Side-chain swaps in a minibinder against an SRPBCC family protein

The target is an SRPBCC family protein from Actinomycetota.

Target sequence: MYLVLLLARQGPPIEDRLRPVSERPPGYGDRVKKLWVHRDIDAPAEILWALLTDLDCWPRWGPSVRHAQLDGGFQTGAVGVVTTVLGARLPFEITACEDGERWAWKVGGVPATDHTVRRLGAGRSRVGFGVPWLAAPYLAVCRVALGRLEATATQNRVAS

Starting binder: MDIALKIFELFGAAYIEVYIEMAERNGSNSSEETKEDYELLLDGLDLMTRAVLSYFKKKKKKN

Folding the sequences together gives this model.
């Protein structure tokens, strides 16, 4: 079973993984070929960006996330800890942050998801989630996340 | 550790956790959308299993 395989793997202690492990240029993670899914959502880009970058909101749309915290502001180089839905605590680092448009991260030292927001018009935006191509099956989780993000972003609207 | 193996480990663990959490919710939502999400996640789990096994098969041959 996948869980057994993951538990059998040996990695550094969680405490060691909370520290930045690399001073690689931000482009290193970007060289990995990525696969993307997108969703066009009837919400302003600013609302979607806020939901994507406010860690208190991550559990509302992020199916893998129970809790997350960040040291300092949401910017390239910021580090924190994400707690998964089954309780694993993983260190993370924001590896790219283009305010209002894109952010990417490493989790446990591994390039993880990439996130984009692009304005399509008044009150309508395109959100994209990207994963390393070797994690292509995780795009299924990304599609679930986009649906939850849409529900979260549109629930605060009185008029449909 | 090989970067591909780290990718499989991270995303595989996260995938399994999401699948378990969704399965453990009693599905108070019984809509066709929820059923489609479970089927999509089940198909993705099978693909991930095949990818991991294929990776380890290649790695074993190189050793």
């Amino acid at each position: 079973m996948y869980l057994v395989l993951l538990l059998a793997r040996q990695g550094p202690p969680i405490e060691d993984r909370l520290r930045p492990v690399s001073e690689r240029p931000p482009g290193y993670g970007d060289r990995v070929k990525k696969l993307w899914v997108h969703r066009d959502i009837d919400a302003p880009a600013e609302i979607l960006w806020a939901l994507l970058t406010d860690l208190d909101c991550w559990p509302r749309w992020g199916p893998s996330v129970r809790h997350a915290q960040l040291d300092g502001g949401f910017q390239t180089g910021a580090v924190g800890v994400v707690t998964t839905v089954l309780g694993a605590r993983l260190p993370f680092e924001i590896t790219a942050c283009e305010d209002g448009e894109r952010w990417a991260w490493k989790v446990g030292g591994v390039p993880a998801t990439d996130h984009t927001v692009r304005r399509l018009g008044a009150g309508r935006s395109r959100v994209g989630f990207g994963v390393p191509w070797l994690a292509a099956p995780y795009l299924a989780v990304c599609r679930v996340a986009l649906g939850r993000l849409e529900a979260t972003a549109t629930q605060n609207r009185v008029a449909s | 550790m090989d970067i591909a193996l780290k990718i499989f480990e991270l995303f595989g663990a996260a995938y399994i956790e999401v699948y378990i959490e969704m399965a453990e919710r009693n599905g108070s939502n019984s809509s066709e959308e929820t059923k489609e999400d479970y089927e999509l996640l089940l198909d993705g789990l099978d693909l991930m299993t095949r990818a991991v096994l294929s990776y380890f098969k290649k790695k074993k041959k190189k050793n």

All structures here are computed, and the effect of each swap is inferred from those predictions rather than measured.

Problem: If A14I+S54A were made in the starting binder, would predicted binding suffer?

Solution: No, it would improve, and this mutant becomes the template, the best design so far. On the binder's first helix, A14 rests against target Y138, while the larger isoleucine also reaches T84. That extra packing probably outweighs binder K6 losing target V110. Position 54, on the second helix, makes no steady contact either way, though its swap may contribute.

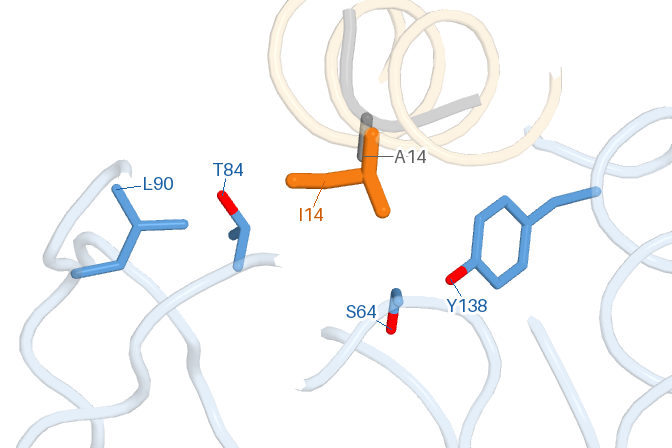
A14I near target T84 and Y138, with the old binder overlaid on the new pose, the old side chain gray, the new one orange and target residues blue. The close-ups each come from a single predicted structure, whose polar contacts are dashed; the text counts only contacts that most of the models share.

Problem: Following Y15T+L47A, how does the binder compare with the template?

Solution: It is predicted to bind far worse and has no reliable placement. In the template, binder Y15 lies against target P137, Y138 and V141, and binder L47 also covers P137. Shrinking both probably leaves this hydrophobic patch poorly filled.

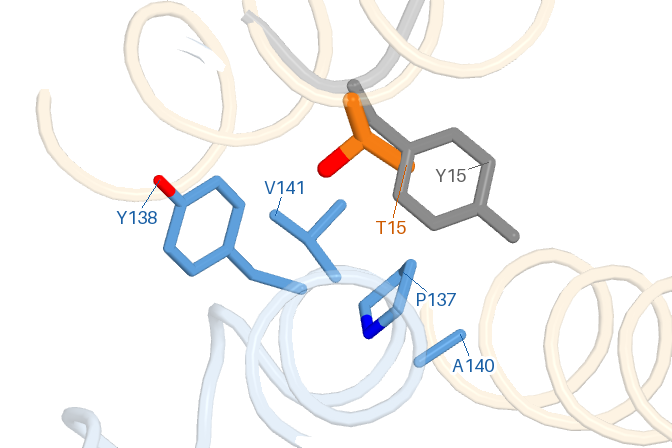
Y15T beside target P137, Y138, A140 and V141.

Problem: Does A4S+F11P+V18L strengthen or weaken the modelled complex?

Solution: It weakens it greatly, leaving the binding position uncertain. Binder A4 only grazes target L134, but F11 sits among target A112, P132, A135 and Y138, and V18 against target P63, S64 and V141. Proline is the likeliest culprit, since it removes the ring and disrupts helices, although leucine might also crowd its site.

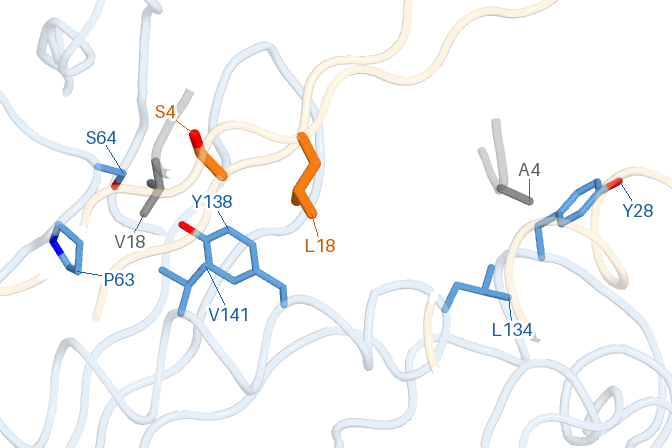
V18L and A4S overlaid on the template's pose, near target P63, S64, V141 and L134.

Problem: If the binder carried A4H+R50D, would its predicted binding get stronger?

Solution: No, it would stay about the same, so the template stands. Histidine leans on target L134 more than alanine does, without evident benefit. Binder position 50 has no lasting contact with either charge.

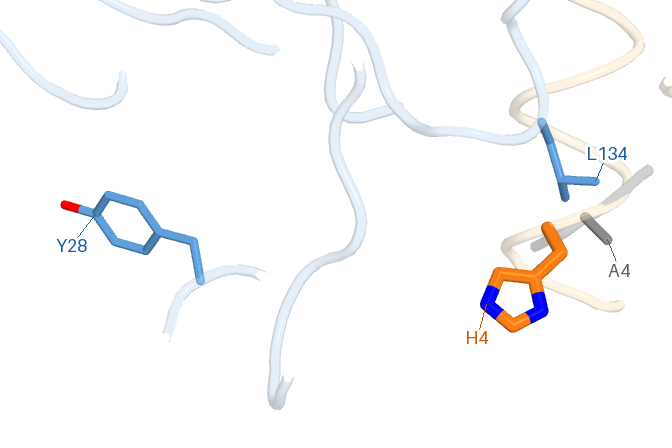
A4H beside target Y28 and L134.

Problem: Would V18M+E21D be expected to mature affinity?

Solution: No, predicted affinity erodes, and no dependable pose emerges. Long methionine may fit less well than compact valine against target P63, S64 and V141. Binder E21 only brushes target V85, but shorter, helix-unfriendly aspartate could share the blame.

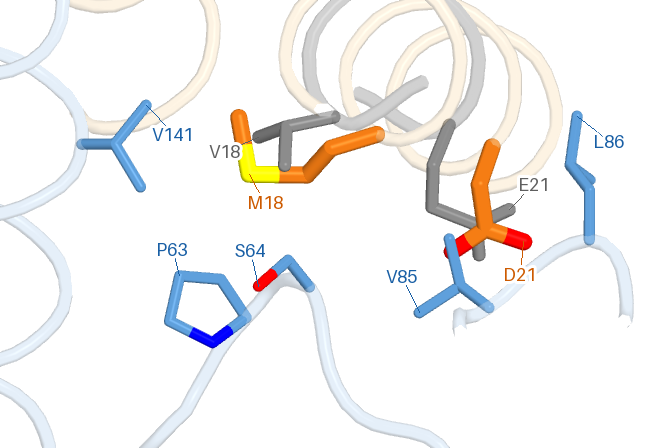
V18M and E21D near target P63, S64, V85, L86 and V141.

Problem: Where does A4V+A54W stand relative to the template?

Solution: It is about level in predicted binding and is not kept. Valine firms up the contact with target L134, and tryptophan skims target W133 and L134, where A54 makes no steady contact. Added bulk at this edge seems to earn little.

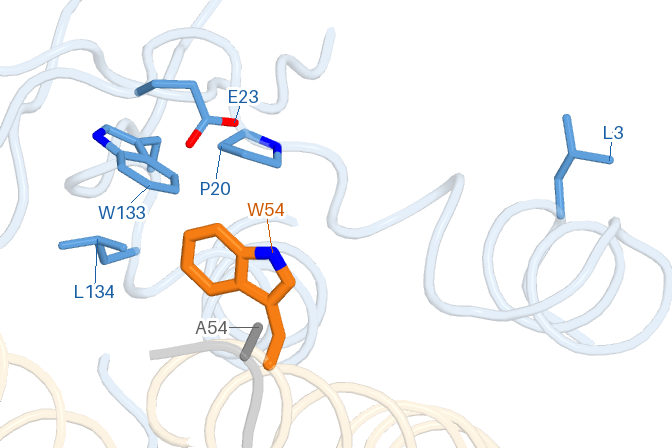
A54W near target W133 and L134.

Problem: If E17V+L40E+L47I were made, would predicted binding suffer?

Solution: Yes, it would. Binder E17 hydrogen-bonds to target T84 and the backbone of L86, whereas valine can only pack, here against S64 and L86. Binder I14 also loses T84. At 40, leucine's packing on target R143 gives way to a salt bridge with it and contact with A140, while position 47 keeps target P137. The lost hydrogen bonds plausibly outweigh the new bridge.

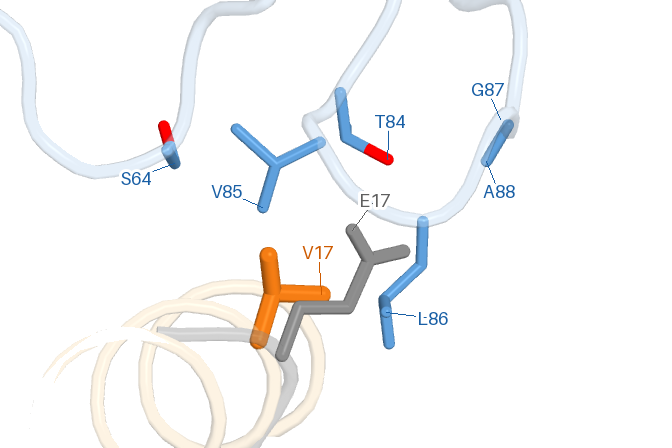
E17V beside target S64, T84, V85 and L86.

Problem: Following F11H+Y15T+L40E, how does the binder compare with the template?

Solution: Its predicted binding is far worse, with no trustworthy pose. Binder F11 and Y15 both pack against target Y138 and its hydrophobic neighbours, which probably suit polar histidine and small threonine poorly. Any effect of glutamate near target R143 is hidden.

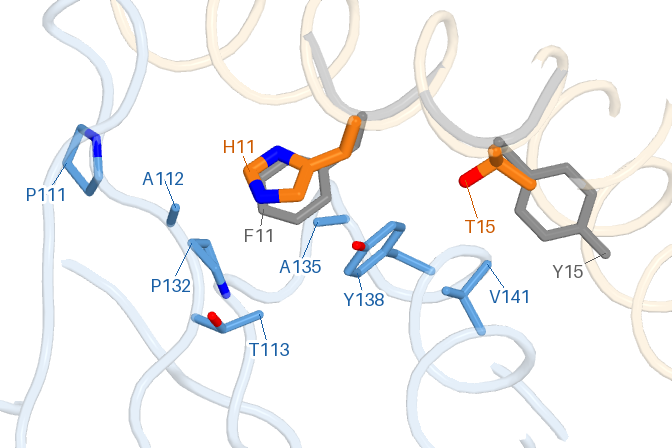
F11H and Y15T near target A112, P132, A135, Y138 and V141.

Problem: Does Y55V strengthen or weaken the modelled complex?

Solution: It weakens it. Neither side chain holds a steady target contact, although binder F8 loses target L134. The contacts offer no direct explanation, and an effect on the binder's own fold is only a guess.

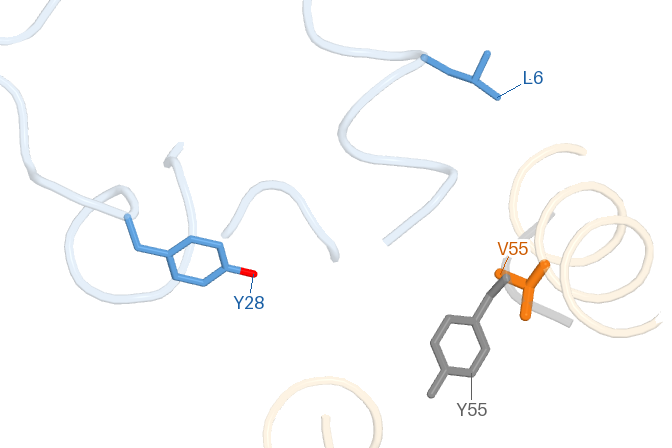
Y55V with target L6 and Y28.

Problem: If the binder carried D37E+L40E, would its predicted binding get stronger?

Solution: Yes, and this mutant becomes the template. On the second helix, E37 keeps aspartate's contact with target V144 and is long enough for a salt bridge to R148. E40 keeps leucine's packing on target R143 while adding a salt bridge to it and contact with A140, which binder Y15 now touches too. The glutamates appear to complement these arginines, suggesting that the earlier L40E mutants suffer from their other swaps.

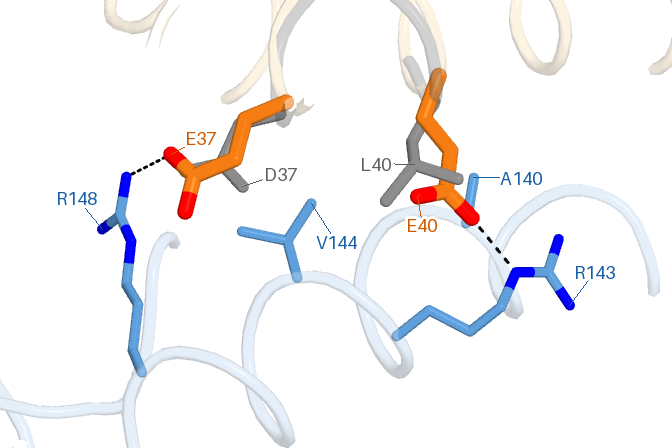
L40E and D37E facing target A140, R143, V144 and R148.

Problem: Would I3K+R25E be expected to mature affinity?

Solution: No, predicted affinity falls steeply and the docking becomes uncertain. Binder I3 just brushes target P111, and binder R25 sits near the like-charged target R148, so glutamate there might seem helpful. These contacts do not account for the drop.

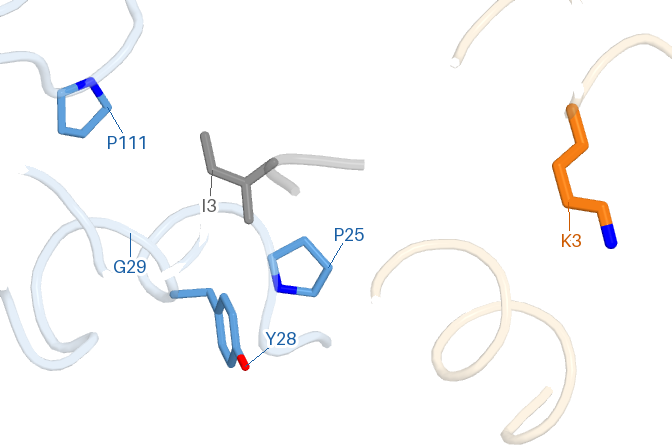
I3K overlaid on the template's pose, near target Y28 and P111.

Problem: Where does M48L stand relative to the template?

Solution: It is ahead in predicted binding and becomes the new template. Both side chains pack against target P137 from the second helix, and binder I7 gains contact with target V110. Branched, less flexible leucine may seat the helices more snugly.

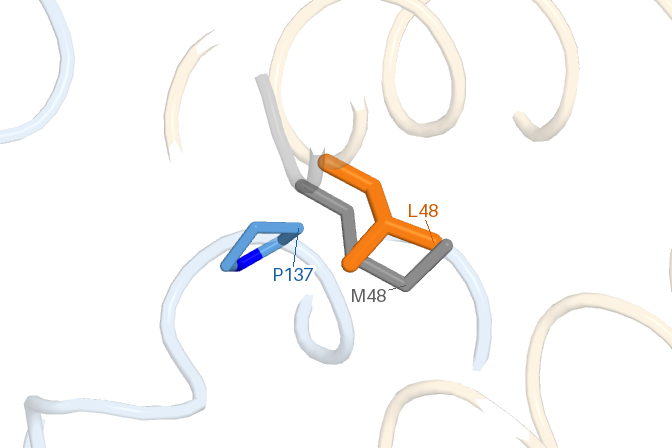
M48L against target P137.

Problem: If F11L+E37L were made, would predicted binding suffer?

Solution: Yes, severely, and no convincing pose remains. Binder F11 now fills a site lined by target A112, T113, V131, P132, A135 and Y138, which leucine may underfill despite being hydrophobic. Leucine at 37 cannot form glutamate's salt bridge with target R148. Either loss could be responsible.

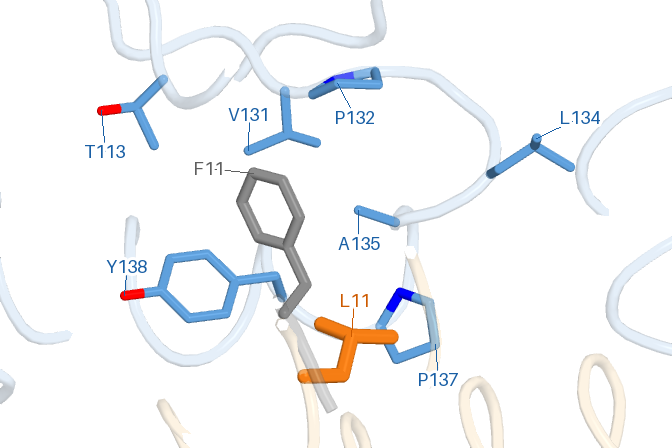
F11L overlaid on the template's pose, among target T113, V131, P132, A135 and Y138.

Problem: Following I14V+M22F+R50K, how does the binder compare with the template?

Solution: It is predicted to bind worse. Valine keeps target Y138 but not T84, position 22 still only grazes target R148, and position 50 stays clear. The pose shifts, so that binder I20 gains target L86, while binder V18, E37 and L41 lose packing on target V141, R148 and A140, respectively. This loosening may explain the decline, though it cannot be pinned on one swap.

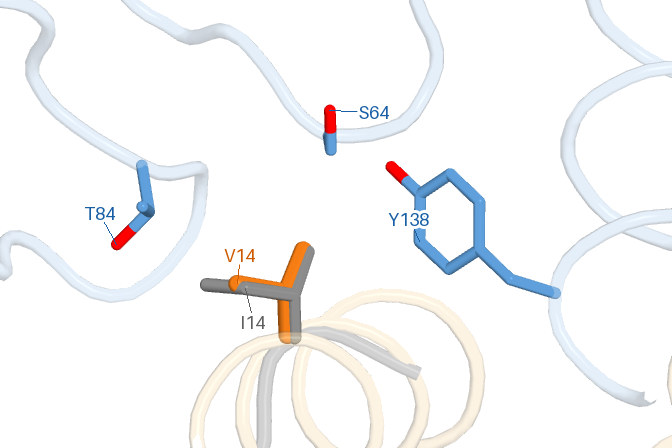
I14V near target S64, T84 and Y138, with the old binder overlaid on the new pose.

Problem: Does L10R+A51L strengthen or weaken the modelled complex?

Solution: It does neither appreciably, and the template stays. In a shifted pose, arginine trades leucine's packing on target V107 and V110 for contact with L90 and a hydrogen bond to the V107 backbone. Binder position 51 newly reaches target P137. Gains and losses seem to cancel.

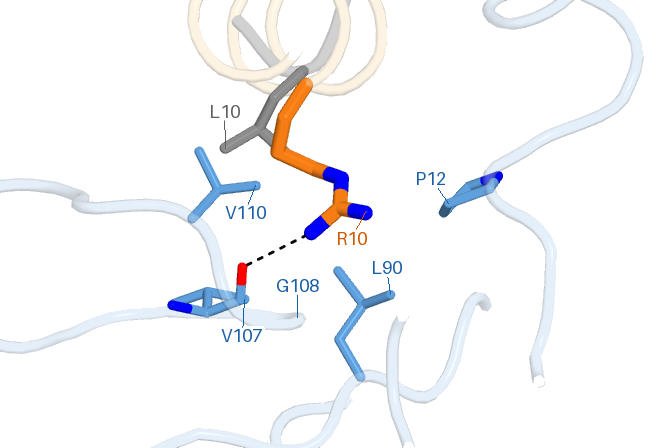
L10R near target L90, V107 and V110, with the old binder overlaid on the new pose.

Problem: If the binder carried L10F+E21V+D43G, would its predicted binding get stronger?

Solution: Yes, and all three swaps enter the template. Phenylalanine keeps leucine's contacts with target V107 and V110 and adds L90. Valine keeps glutamate's contact with target V85 and adds L86. Position 43 remains off the interface. The pose shifts, with binder F11 losing target V131 and binder I14 losing target T84, but wider hydrophobic coverage apparently more than compensates.

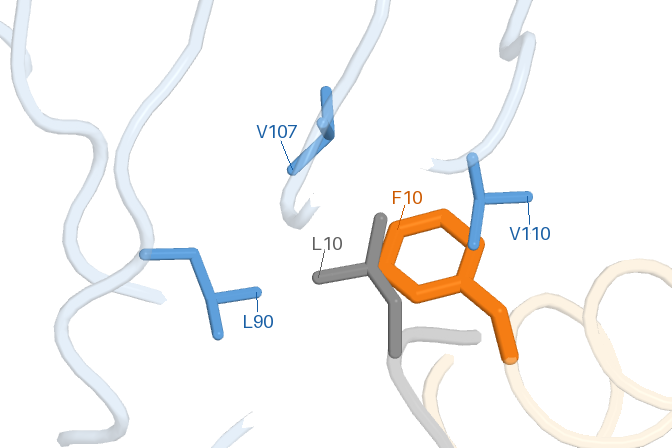
L10F against target L90, V107 and V110.

Problem: Would I3F+K6R+F11H be expected to mature affinity?

Solution: No, predicted affinity drops sharply, with no credible placement. Binder I3 and K6 only skim the target around G109, V110 and P111. Suspicion therefore falls on polar histidine replacing F11 among target A112, P132, A135 and Y138, though that swap is never tested alone.

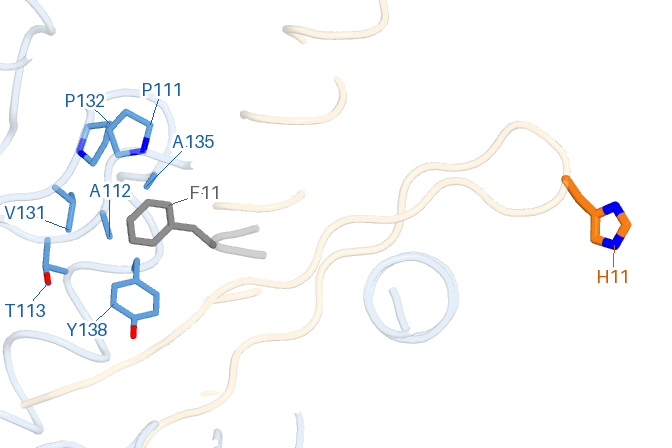
F11H overlaid on the template's pose, among target A112, P132, A135 and Y138.

Problem: Where does V21D+E40L stand relative to the template?

Solution: It falls behind in predicted binding and is dropped. The pose shifts, and aspartate keeps target V85 but loses L86. Leucine still packs on target R143 and V144, but gives up A140 and the R143 salt bridge. Charge probably suits the arginine better than the hydrophobic loop, and this mutant has it the other way round.

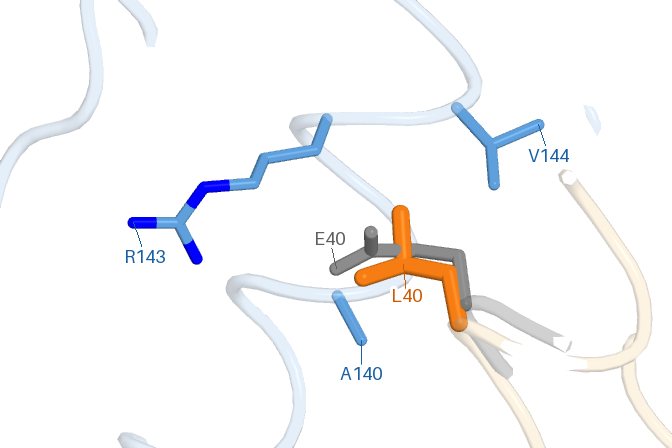
E40L beside target A140, R143 and V144.

The best design carries L10F+A14I+E21V+D37E+L40E+D43G+M48L+S54A. It is predicted to bind far better than the starting binder, with a confidently modelled interface.

Final binder: MDIALKIFEFFGAIYIEVYIVMAERNGSNSSEETKEEYEELLGGLDLLTRAVLAYFKKKKKKN

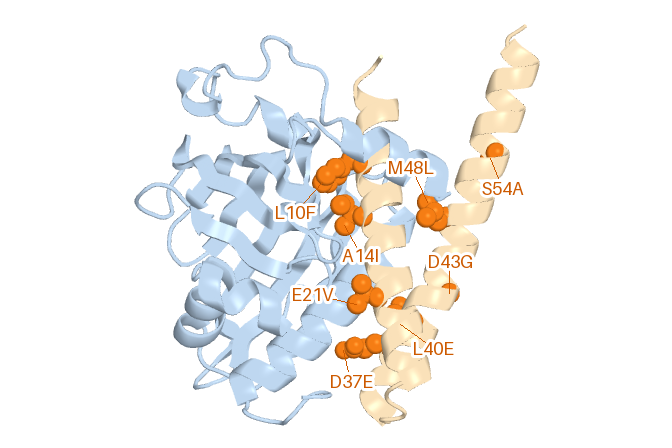
The whole final complex, with the target pale blue, the binder pale orange and side chains that differ from the start as orange spheres.

The predictions favor a first helix with a broad hydrophobic face. Binder F11 and Y15 flank target Y138 with aromatic rings, F10 spans target L90, V107 and V110, and I14 also packs on Y138. Compact valines fit at 18, against target P63, S64 and V141, and at 21, against target V85 and L86. Binder E17 supplies hydrogen bonds to target T84 and the L86 backbone.

On the second helix, they favor leucines at 41, against target A140, V141 and V144, and at 47 and 48, against target P137. Glutamates at 37 and 40 pair with target R148 and R143. Of the retained swaps, only M48L is tested alone.

The predictions argue against replacing F11, shrinking Y15, enlarging V18, placing aspartate at 21 or removing the glutamates at 17, 37 and 40, although all this evidence comes from combined swaps. Extra bulk at 4 and 54 shows no predicted benefit, while Y55 appears worth keeping despite making no steady contact with the target.